Variants of a Minibinder Against a Knr4/Smi1-like Domain

A tryptophan stands in an exposed loop of this target, with a tyrosine on one side of it in the chain and a histidine on the other. Such a side chain offers a broad, mostly nonpolar face that a binder can cover. The protein is a Knr4/Smi1-like domain-containing protein from Planctomycetota, and the chain shown may be only one domain of it. Every structure described here is a computed model, and every verdict on binding is a prediction of interface quality with no experiment behind it.

Target sequence: MEFDAFRQFVESNIDWFRGRLPETESTLARYEADLGCRLPASIKWLLSTHGYWHATGIPNLNESVALTLELRQSITLPNHFVILADHSDGGVVVLDSSSPTLDGEFTIHDVDATALHGLDSQPLAPDIFYNSFGRYAESVLESQRSIIAPPDVTYDPLAFGD

The tryptophan is Trp53, between Tyr52 and His54. Near this loop lie Arg20, which is basic, and a helix that carries Ser143, Gln144 and Ile147. Farther along the site is an acidic stretch with Asp89, Asp110 and Asp112. The binder is a minibinder of 83 residues. Its first helix runs along the site, while its second helix and the loop after it add contacts around Ile147 and Ile148.

Starting binder, the first reference: SEEERKERKEIRRHASFIWSHLKDEVLFLLEEKPLEEAKEDIEKIFDKYMPMIIDDDPDADEIKEYLAKKFNELLEELIKENQ

Folding the sequences together gives this model.
């Protein structure tokens, strides 16, 4: 999914994506510096424009960066992998910054947590593969929609913080 | 089987996303009032999400059990932090 198509997708579904605590550009740049790799423009735009909503598929990037750096030390996670979301026995969502697409995106891998071990000597074996963050975010929205009543004005999480 | 494992993983993923919404509401509430004053409001938040789960989903009971477990864990942690 190209970046312009991703923006249209988010804005057409804004009640599912509008969150809180938008990131600043300086905070996102700090995360990239700590990780030693770039984040896709789609992720940076979403988090700086709308912040954190669980339909985004990224619950908290600061915690995700901290976990990524911890796993690099504790289980030798390769430096080109970034944890986006840790759902425990619901799986782990991993960005592969070494796999750029023609759209300037990176691949997203949905794996069991046990599949994160030994990656210094073998490739990641995903349960589900996405060609872009936008495809992953589309999957998250469809998953949420199947479980929770359709959104309306009263479901907006920002109405909380008003 | 591999297919059964993927289905159970997806059920847990769904429950985790619902939990994230619920947890955020509780944490926002606690930015505004102390835990001692918020206990009834926290229970109302939990009770808000239970009916939103689509009842004719074959996985609804498992999702509800997961959420109840996560909710009790959160309450225990909040009580510890408040001591």
């Amino acid at each position: 999914m190209e970046f312009d198509a991703f923006r249209q997708f988010v804005e057409s579904n804004i009640d599912w994506f509008r969150g809180r605590l938008p990131e600043t550009e300086s905070t996102l740049a700090r995360y990239e510096a700590d990780l030693g790799c770039r984040l896709p423009a789609s992720i940076k735009w979403l988090l700086s424009t709308h912040g954190y909503w669980h339909a985004t598929g990224i619950p908290n990037l600061n915690e995700s960066v901290a976990l990524t750096l911890e796993l690099r030390q504790s289980i030798t996670l390769p430096n080109h992998f970034v944890i986006l979301a840790d759902h425990s026995d619901g799986g782990v969502v991993v960005l592969d910054s070494s796999s750029p697409t023609l759209d300037g995106e990176f691949t997203i891998h949905d794996v069991d947590a046990t599949a994160l071990h030994g990656l210094d000597s073998q490739p990641l074996a995903p349960d589900i593969f996405y060609n872009s963050f936008g495809r992953y975010a589309e999957s998250v929205l469809e998953s949420q929609r199947s479980i929770i009543a359709p959104p309306d004005v009263t479901y907006d999480p920002l109405a909380f913080g008003d | 089987s591999e297919e059964e494992r993927k289905e159970r993983k997806e059920i847990r993923r769904h429950a985790s996303f619902i939990w994230s919404h619920l947890k955020d509401e509780v944490l926002f509430l606690l930015e505004e009032k102390p835990l001692e004053e918020a206990k009834e409001d926290i229970e109302k938040i939990f009770d808000k999400y239970m009916p939103m789960i689509i009842d004719d989903d074959p996985d609804a009971d498992e999702i509800k059990e997961y959420l109840a477990k996560k909710f009790n864990e959160l309450l225990e942690e909040l009580i510890k932090e408040n001591q």

The first variant carried I53V. Ile53 of the binder sat in the loop after the second helix and made only slight contact with the target's Ile147. Per the model, I53V probably did not alter affinity for the target, and the reference stayed as it was. Val53 made the same slight contact. The two side chains are both aliphatic and differ little in size, which probably explains the result.

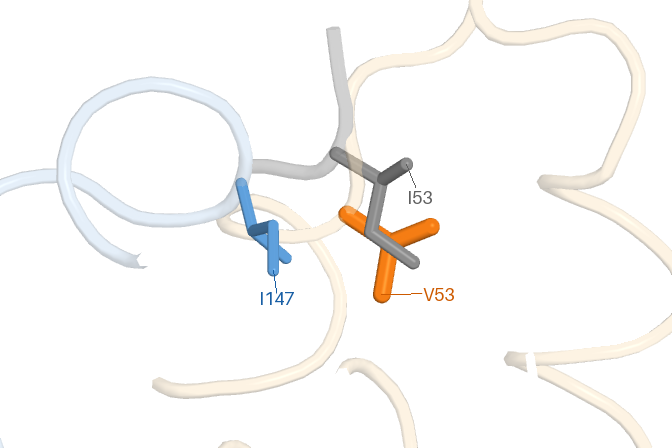
The I53V mutation beside the target's Ile147, with the old side chain in gray, the new one in orange and the target residue in blue. Dashes in these pictures mark polar contacts in a single prediction; a bond that most other predictions lack is treated as absent in the text.

Two mutations in the first helix, R5Y and H14T, came together in another variant. Arg5 had formed salt bridges with the target's Asp112 and Asp127, and His14 had hydrogen-bonded to Ser143 while resting against Ser143 and Ile147. What the pair produced, where the target is concerned, was essentially unaltered predicted binding, so neither was kept. Tyr5 only grazed Asp112, whereas Thr14 lay against Gln144, Ile147 and Ile148. Losses at one position may have been offset at the other, but the pair cannot be separated.

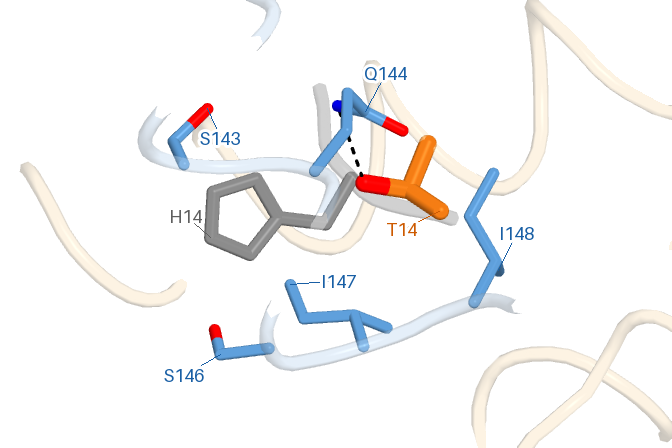
The H14T mutation, with the target's Ser143, Gln144, Ser146, Ile147 and Ile148.

S20M changed a small polar residue of the first helix into a long nonpolar one. Ser20 had touched only His54 of the target. On this prediction, S20M would make binding much stronger, and the variant became the new reference. Met20 reached His54, Gly57, Ile58 and Pro59, and the binder settled into a somewhat different pose. The likely reason is size and polarity, since methionine can cover far more nonpolar surface than serine.

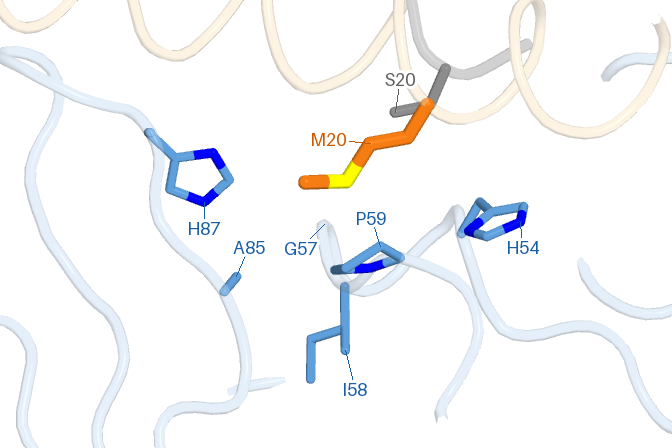
The S20M mutation, with the target's His54, Gly57, Ile58, Pro59, Ala85 and His87.

D57E lengthened an acidic side chain in the binder's loop by one carbon. Asp57 had made slight contact with the target's Ser146. With D57E, the binder was predicted to bind the target more strongly, and the mutation was carried forward. Yet Glu57 held no steady contact with the target in the model. The contacts do not explain the gain.

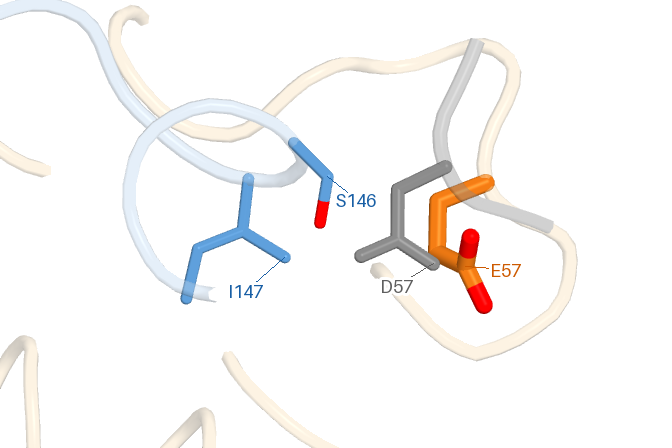
The D57E mutation, with the target's Ser146 and Ile147.

H21D and K48Y were then tested together. In the reference, His21 of the first helix hydrogen-bonded to the target's Tyr52 and Gln144 and lay against Tyr52, His54 and Pro151. Lys48, in the second helix, used its side chain to hydrogen-bond to the backbone of Asp152. What the two mutations did, basically, was leave predicted binding as it was, and the reference was unchanged. The Asp21 side chain hydrogen-bonded to the backbone of His54 and Ala55 and rested on Trp53 and His54, while Tyr48 lay against Tyr155. The pose shifted, and Arg5 lost its salt bridge with Asp112, so gains and losses may have balanced.

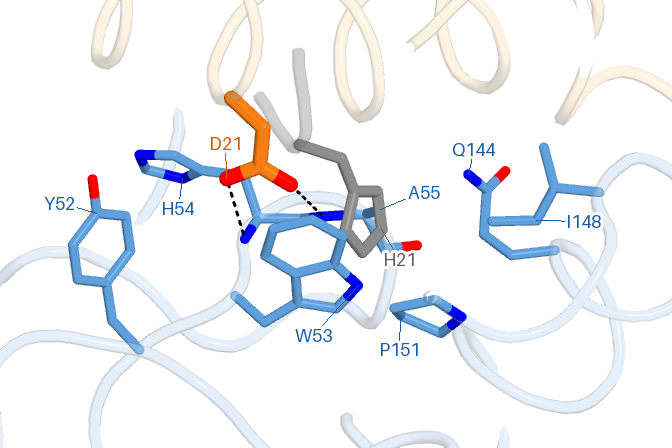
The H21D mutation, made together with K48Y, with the target's Tyr52, Trp53, His54, Ala55, Gln144, Ile148 and Pro151.

H21D appeared again, this time with H14T. His14 had hydrogen-bonded to the target's Ser143 and rested on Ile147; His21 had the contacts just described. In the event of H14T and H21D, affinity for the target would probably stay put, and neither mutation was adopted. Asp21 now also formed a salt bridge with Arg20, and its backbone hydrogen-bonded to that residue. Thr14 touched and hydrogen-bonded to Gln144 but lost Ile147. Threonine is smaller than histidine, so a loss there may have hidden a gain at position 21, though this variant cannot show it.

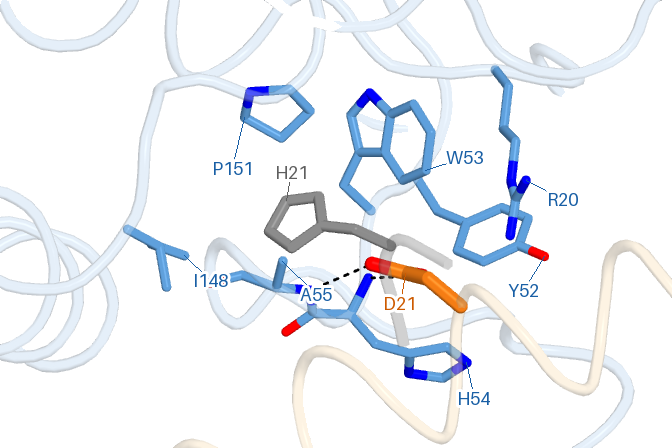
The H21D mutation, made together with H14T, with the target's Arg20, Tyr52, Trp53, His54, Ala55, Ile148 and Pro151.

K9M removed a positive charge from the first helix. Lys9 had rested on Gly90 of the target and formed salt bridges with Asp112 and Asp127. Per the model, K9M probably did not alter affinity for the target, and lysine stayed in the reference. Met9 kept the contact with Gly90 but, being uncharged, gave up both salt bridges. Perhaps the other basic residues of this helix were enough for the acidic stretch.

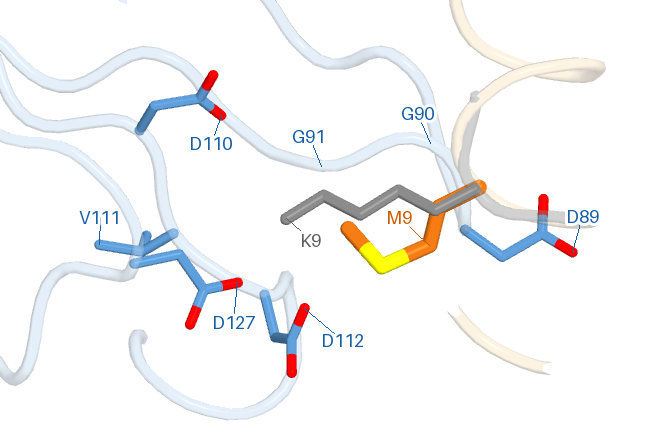
The K9M mutation, with the target's Asp89, Gly90, Gly91, Asp110, Val111, Asp112 and Asp127.

A further variant joined H21D to I54K. His21 was as before, and Ile54, in the binder's loop, lay against the target's Ser146 and Ile147 while pairing backbone to backbone with Ile147. What H21D and I54K produced, where the target is concerned, was tighter predicted binding, and both entered the reference. Asp21 again made a salt bridge with Arg20 and hydrogen-bonded to the backbone of His54 and Ala55. Lys54 kept the backbone pairing, touched Ile147 and Ile148, and added a side-chain hydrogen bond to the backbone of Arg145. The new polar contacts probably helped, but the variant does not show which mutation mattered more.

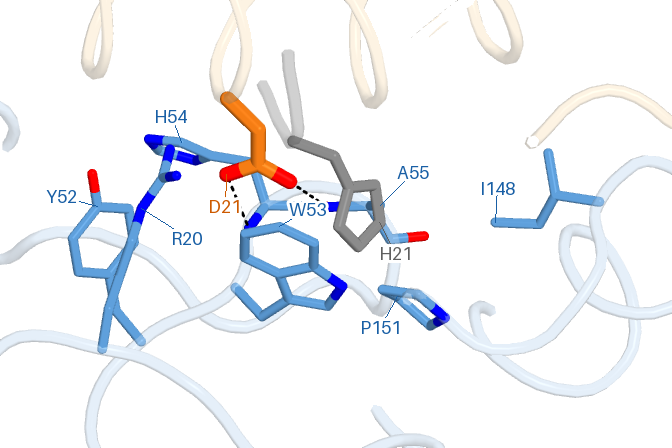
The H21D mutation, made together with I54K, with the target's Arg20, Tyr52, Trp53, His54, Ala55, Ile148 and Pro151.

F17L and D24I both fell in the first helix. Phe17 had lain against the target's His54, Gly57, His87, Val140 and Gln144. Asp24 had hydrogen-bonded to Tyr52 and His54, although it also sat near Glu63, which carries the same charge. On this prediction, F17L and D24I would make binding weaker, and the reference stood. Leu17 lost His54 and Gly57, while Ile24 rested on Arg20, Leu21 and Tyr52. Isoleucine cannot form side-chain hydrogen bonds, which may account for part of the loss; the shares of the two mutations remain unknown.

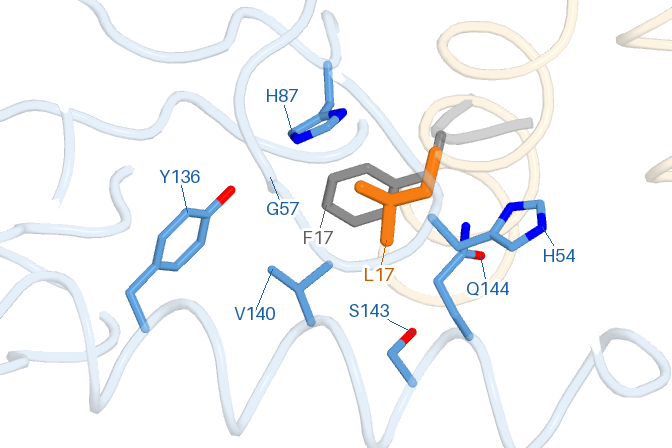
The F17L mutation, made together with D24I, with the target's His54, Gly57, His87, Tyr136, Val140, Ser143 and Gln144.

D21E and E32Q were also paired. Asp21 had the contacts with Arg20, Trp53, His54 and Ala55 already described, whereas Glu32, also in the first helix, had no steady contact with the target. A binder with D21E and E32Q was expected to bind the target less strongly, and it was set aside. Glu21 kept the salt bridge with Arg20 and a side-chain hydrogen bond to the backbone of His54, but lost Ala55 and its own backbone hydrogen bond to Arg20. Gln32 still touched nothing steadily. The longer acid may fit less well here, though the pairing leaves some doubt.

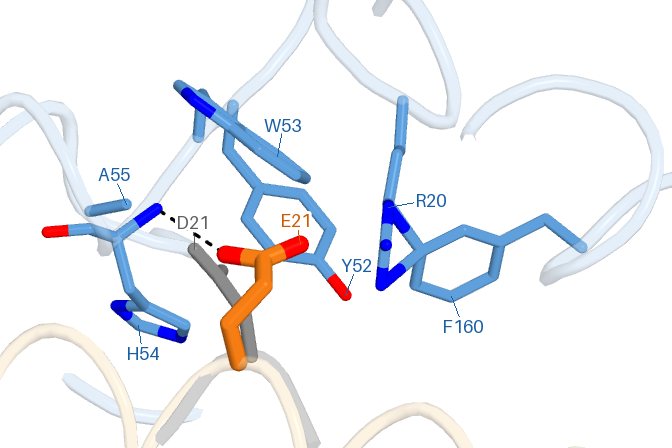
The D21E mutation, made together with E32Q, with the target's Arg20, Tyr52, Trp53, His54, Ala55 and Phe160.

F17P replaced the same phenylalanine, with its contacts to His54, Gly57, His87, Val140 and Gln144, by a smaller and more rigid residue. What F17P did, basically, was leave predicted binding as it was, and phenylalanine remained in the reference. Pro17 touched His54, Ala55 and His87 but lost Gly57, Val140 and Gln144. Proline often disturbs a helix, so the result is surprising, and the contacts do not account for it.

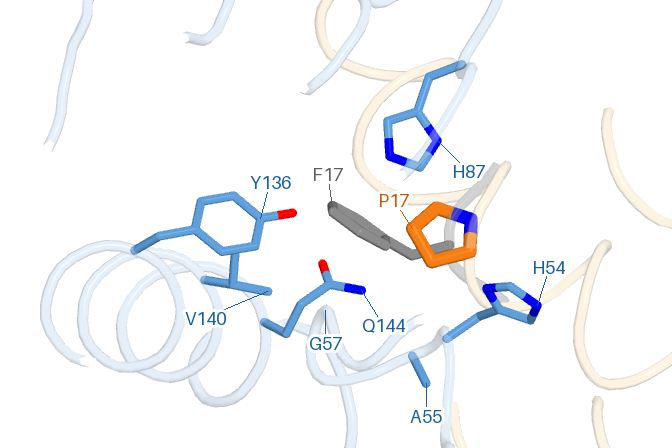
The F17P mutation, with the target's His54, Ala55, Gly57, His87, Tyr136, Val140 and Gln144.

D21P put proline at position 21, in place of the aspartate that held Arg20 and the backbone of His54 and Ala55. In the event of D21P, affinity for the target would probably decrease sharply, and the mutation was dropped. Pro21 touched only Trp53. It has neither the charge to pair with Arg20 nor a polar side chain for the loop, which is the likeliest cause.

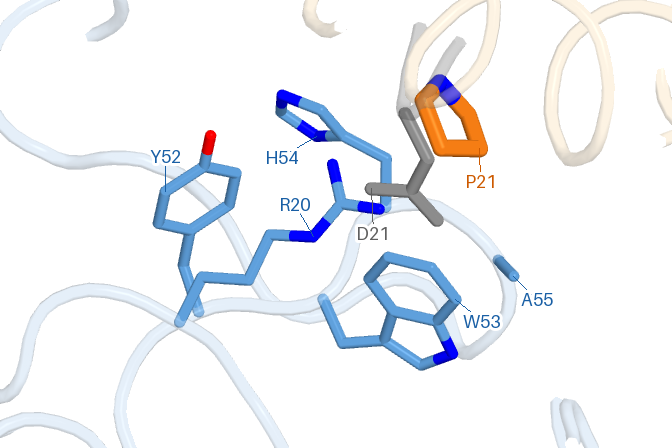
The D21P mutation, with the target's Arg20, Tyr52, Trp53, His54 and Ala55.

D21A trimmed the same aspartate to a methyl group, leaving a residue that suits a helix. Per the model, D21A probably lowered affinity for the target, and aspartate was retained. Ala21 still lay against Trp53, His54 and Ala55, but the salt bridge and hydrogen bonds were gone. As a single mutation, it suggests that the acidic group itself contributes.

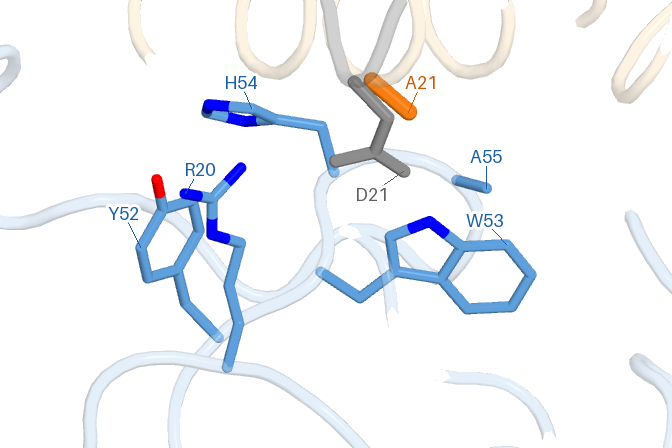
The D21A mutation, with the target's Arg20, Tyr52, Trp53, His54 and Ala55.

K9Q and Y49E came as a pair. Lys9 had rested on Gly90 and formed a salt bridge with Asp112. Tyr49, in the second helix, had hydrogen-bonded to the target's Arg20 and lain against Val153. What K9Q and Y49E produced, where the target is concerned, was much weaker predicted binding, and the reference did not change. Gln9 kept Gly90 and hydrogen-bonded to Asp112, but Glu49 made no steady contact. Since K9M had been tolerated in an earlier reference, the loss of tyrosine's aromatic surface is the likelier cause, though not a proven one.

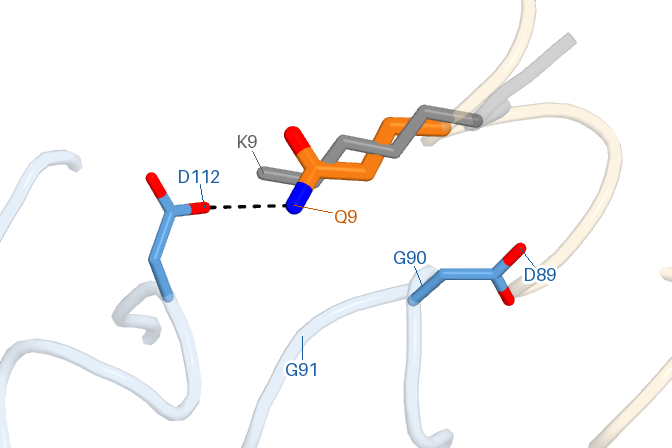
The K9Q mutation, made together with Y49E, with the target's Asp89, Gly90, Gly91 and Asp112.

R12D and D24H were both in the first helix. Arg12 had formed a salt bridge with the target's Asp89, and Asp24 had hydrogen-bonded to Tyr52 and His54 near Glu63. On this prediction, R12D and D24H would make binding much weaker, and neither was kept. Asp12 now faced Asp89 with the same charge. His24 lay against Tyr52 and Pro59, and its side chain hydrogen-bonded to the backbone of Pro59. Repulsion between the two aspartates is a likely contributor, but the variant does not isolate it.

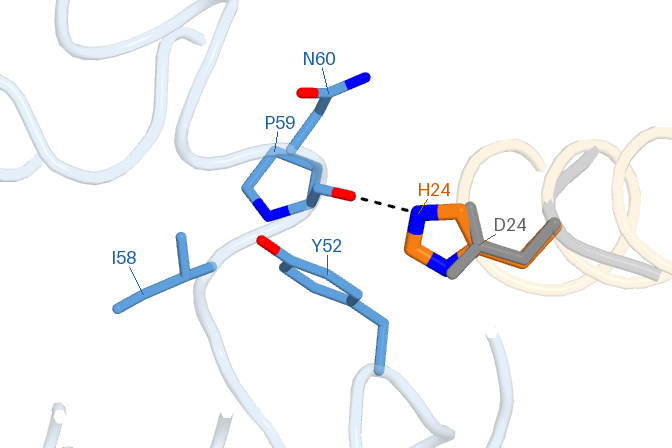
The D24H mutation, made together with R12D, with the target's Tyr52, Ile58, Pro59 and Asn60 and the old binder laid onto the new pose.

The best design overall was therefore the reference carrying S20M, D57E, H21D and I54K, predicted to bind far better than the starting binder.

Final binder: SEEERKERKEIRRHASFIWMDLKDEVLFLLEEKPLEEAKEDIEKIFDKYMPMIKDDEPDADEIKEYLAKKFNELLEELIKENQ

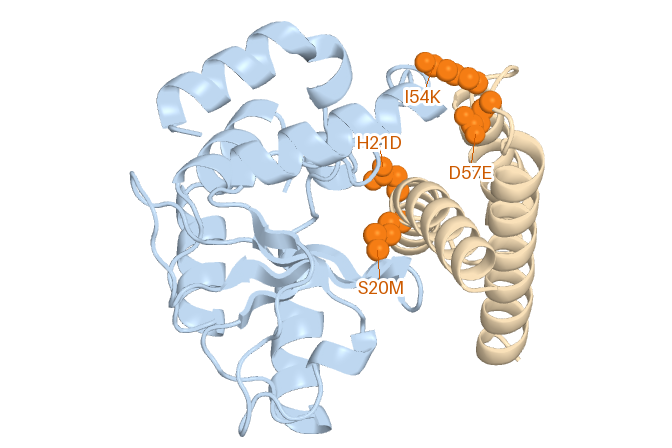
The whole final complex, with the target in pale blue, the binder in pale orange and the side chains that differ from the starting binder shown as orange spheres.

Taken together, the predictions favor a binder whose first helix matches the target's surface in both shape and charge. Position 20 wants a long nonpolar side chain against His54 and its surroundings. Position 21 wants aspartate, close to Arg20 and the loop of Trp53, His54 and Ala55: alanine was predicted to be worse and proline much worse, while glutamate also lost ground, though alongside another mutation. Facing Asp89, position 12 is best left basic, and an acid there is best avoided. Asp24 and Tyr49 also look worth keeping, but with less certainty, because each was changed only in company. Lysine at position 54 is favored on the same terms, and glutamate at 57 is favored without a clear reason. Other positions seem more forgiving: valine served as well as isoleucine at 53, methionine as well as lysine at 9, and even proline as well as phenylalanine at 17. A contact in a model is thus a reason to test a residue, not proof that it matters.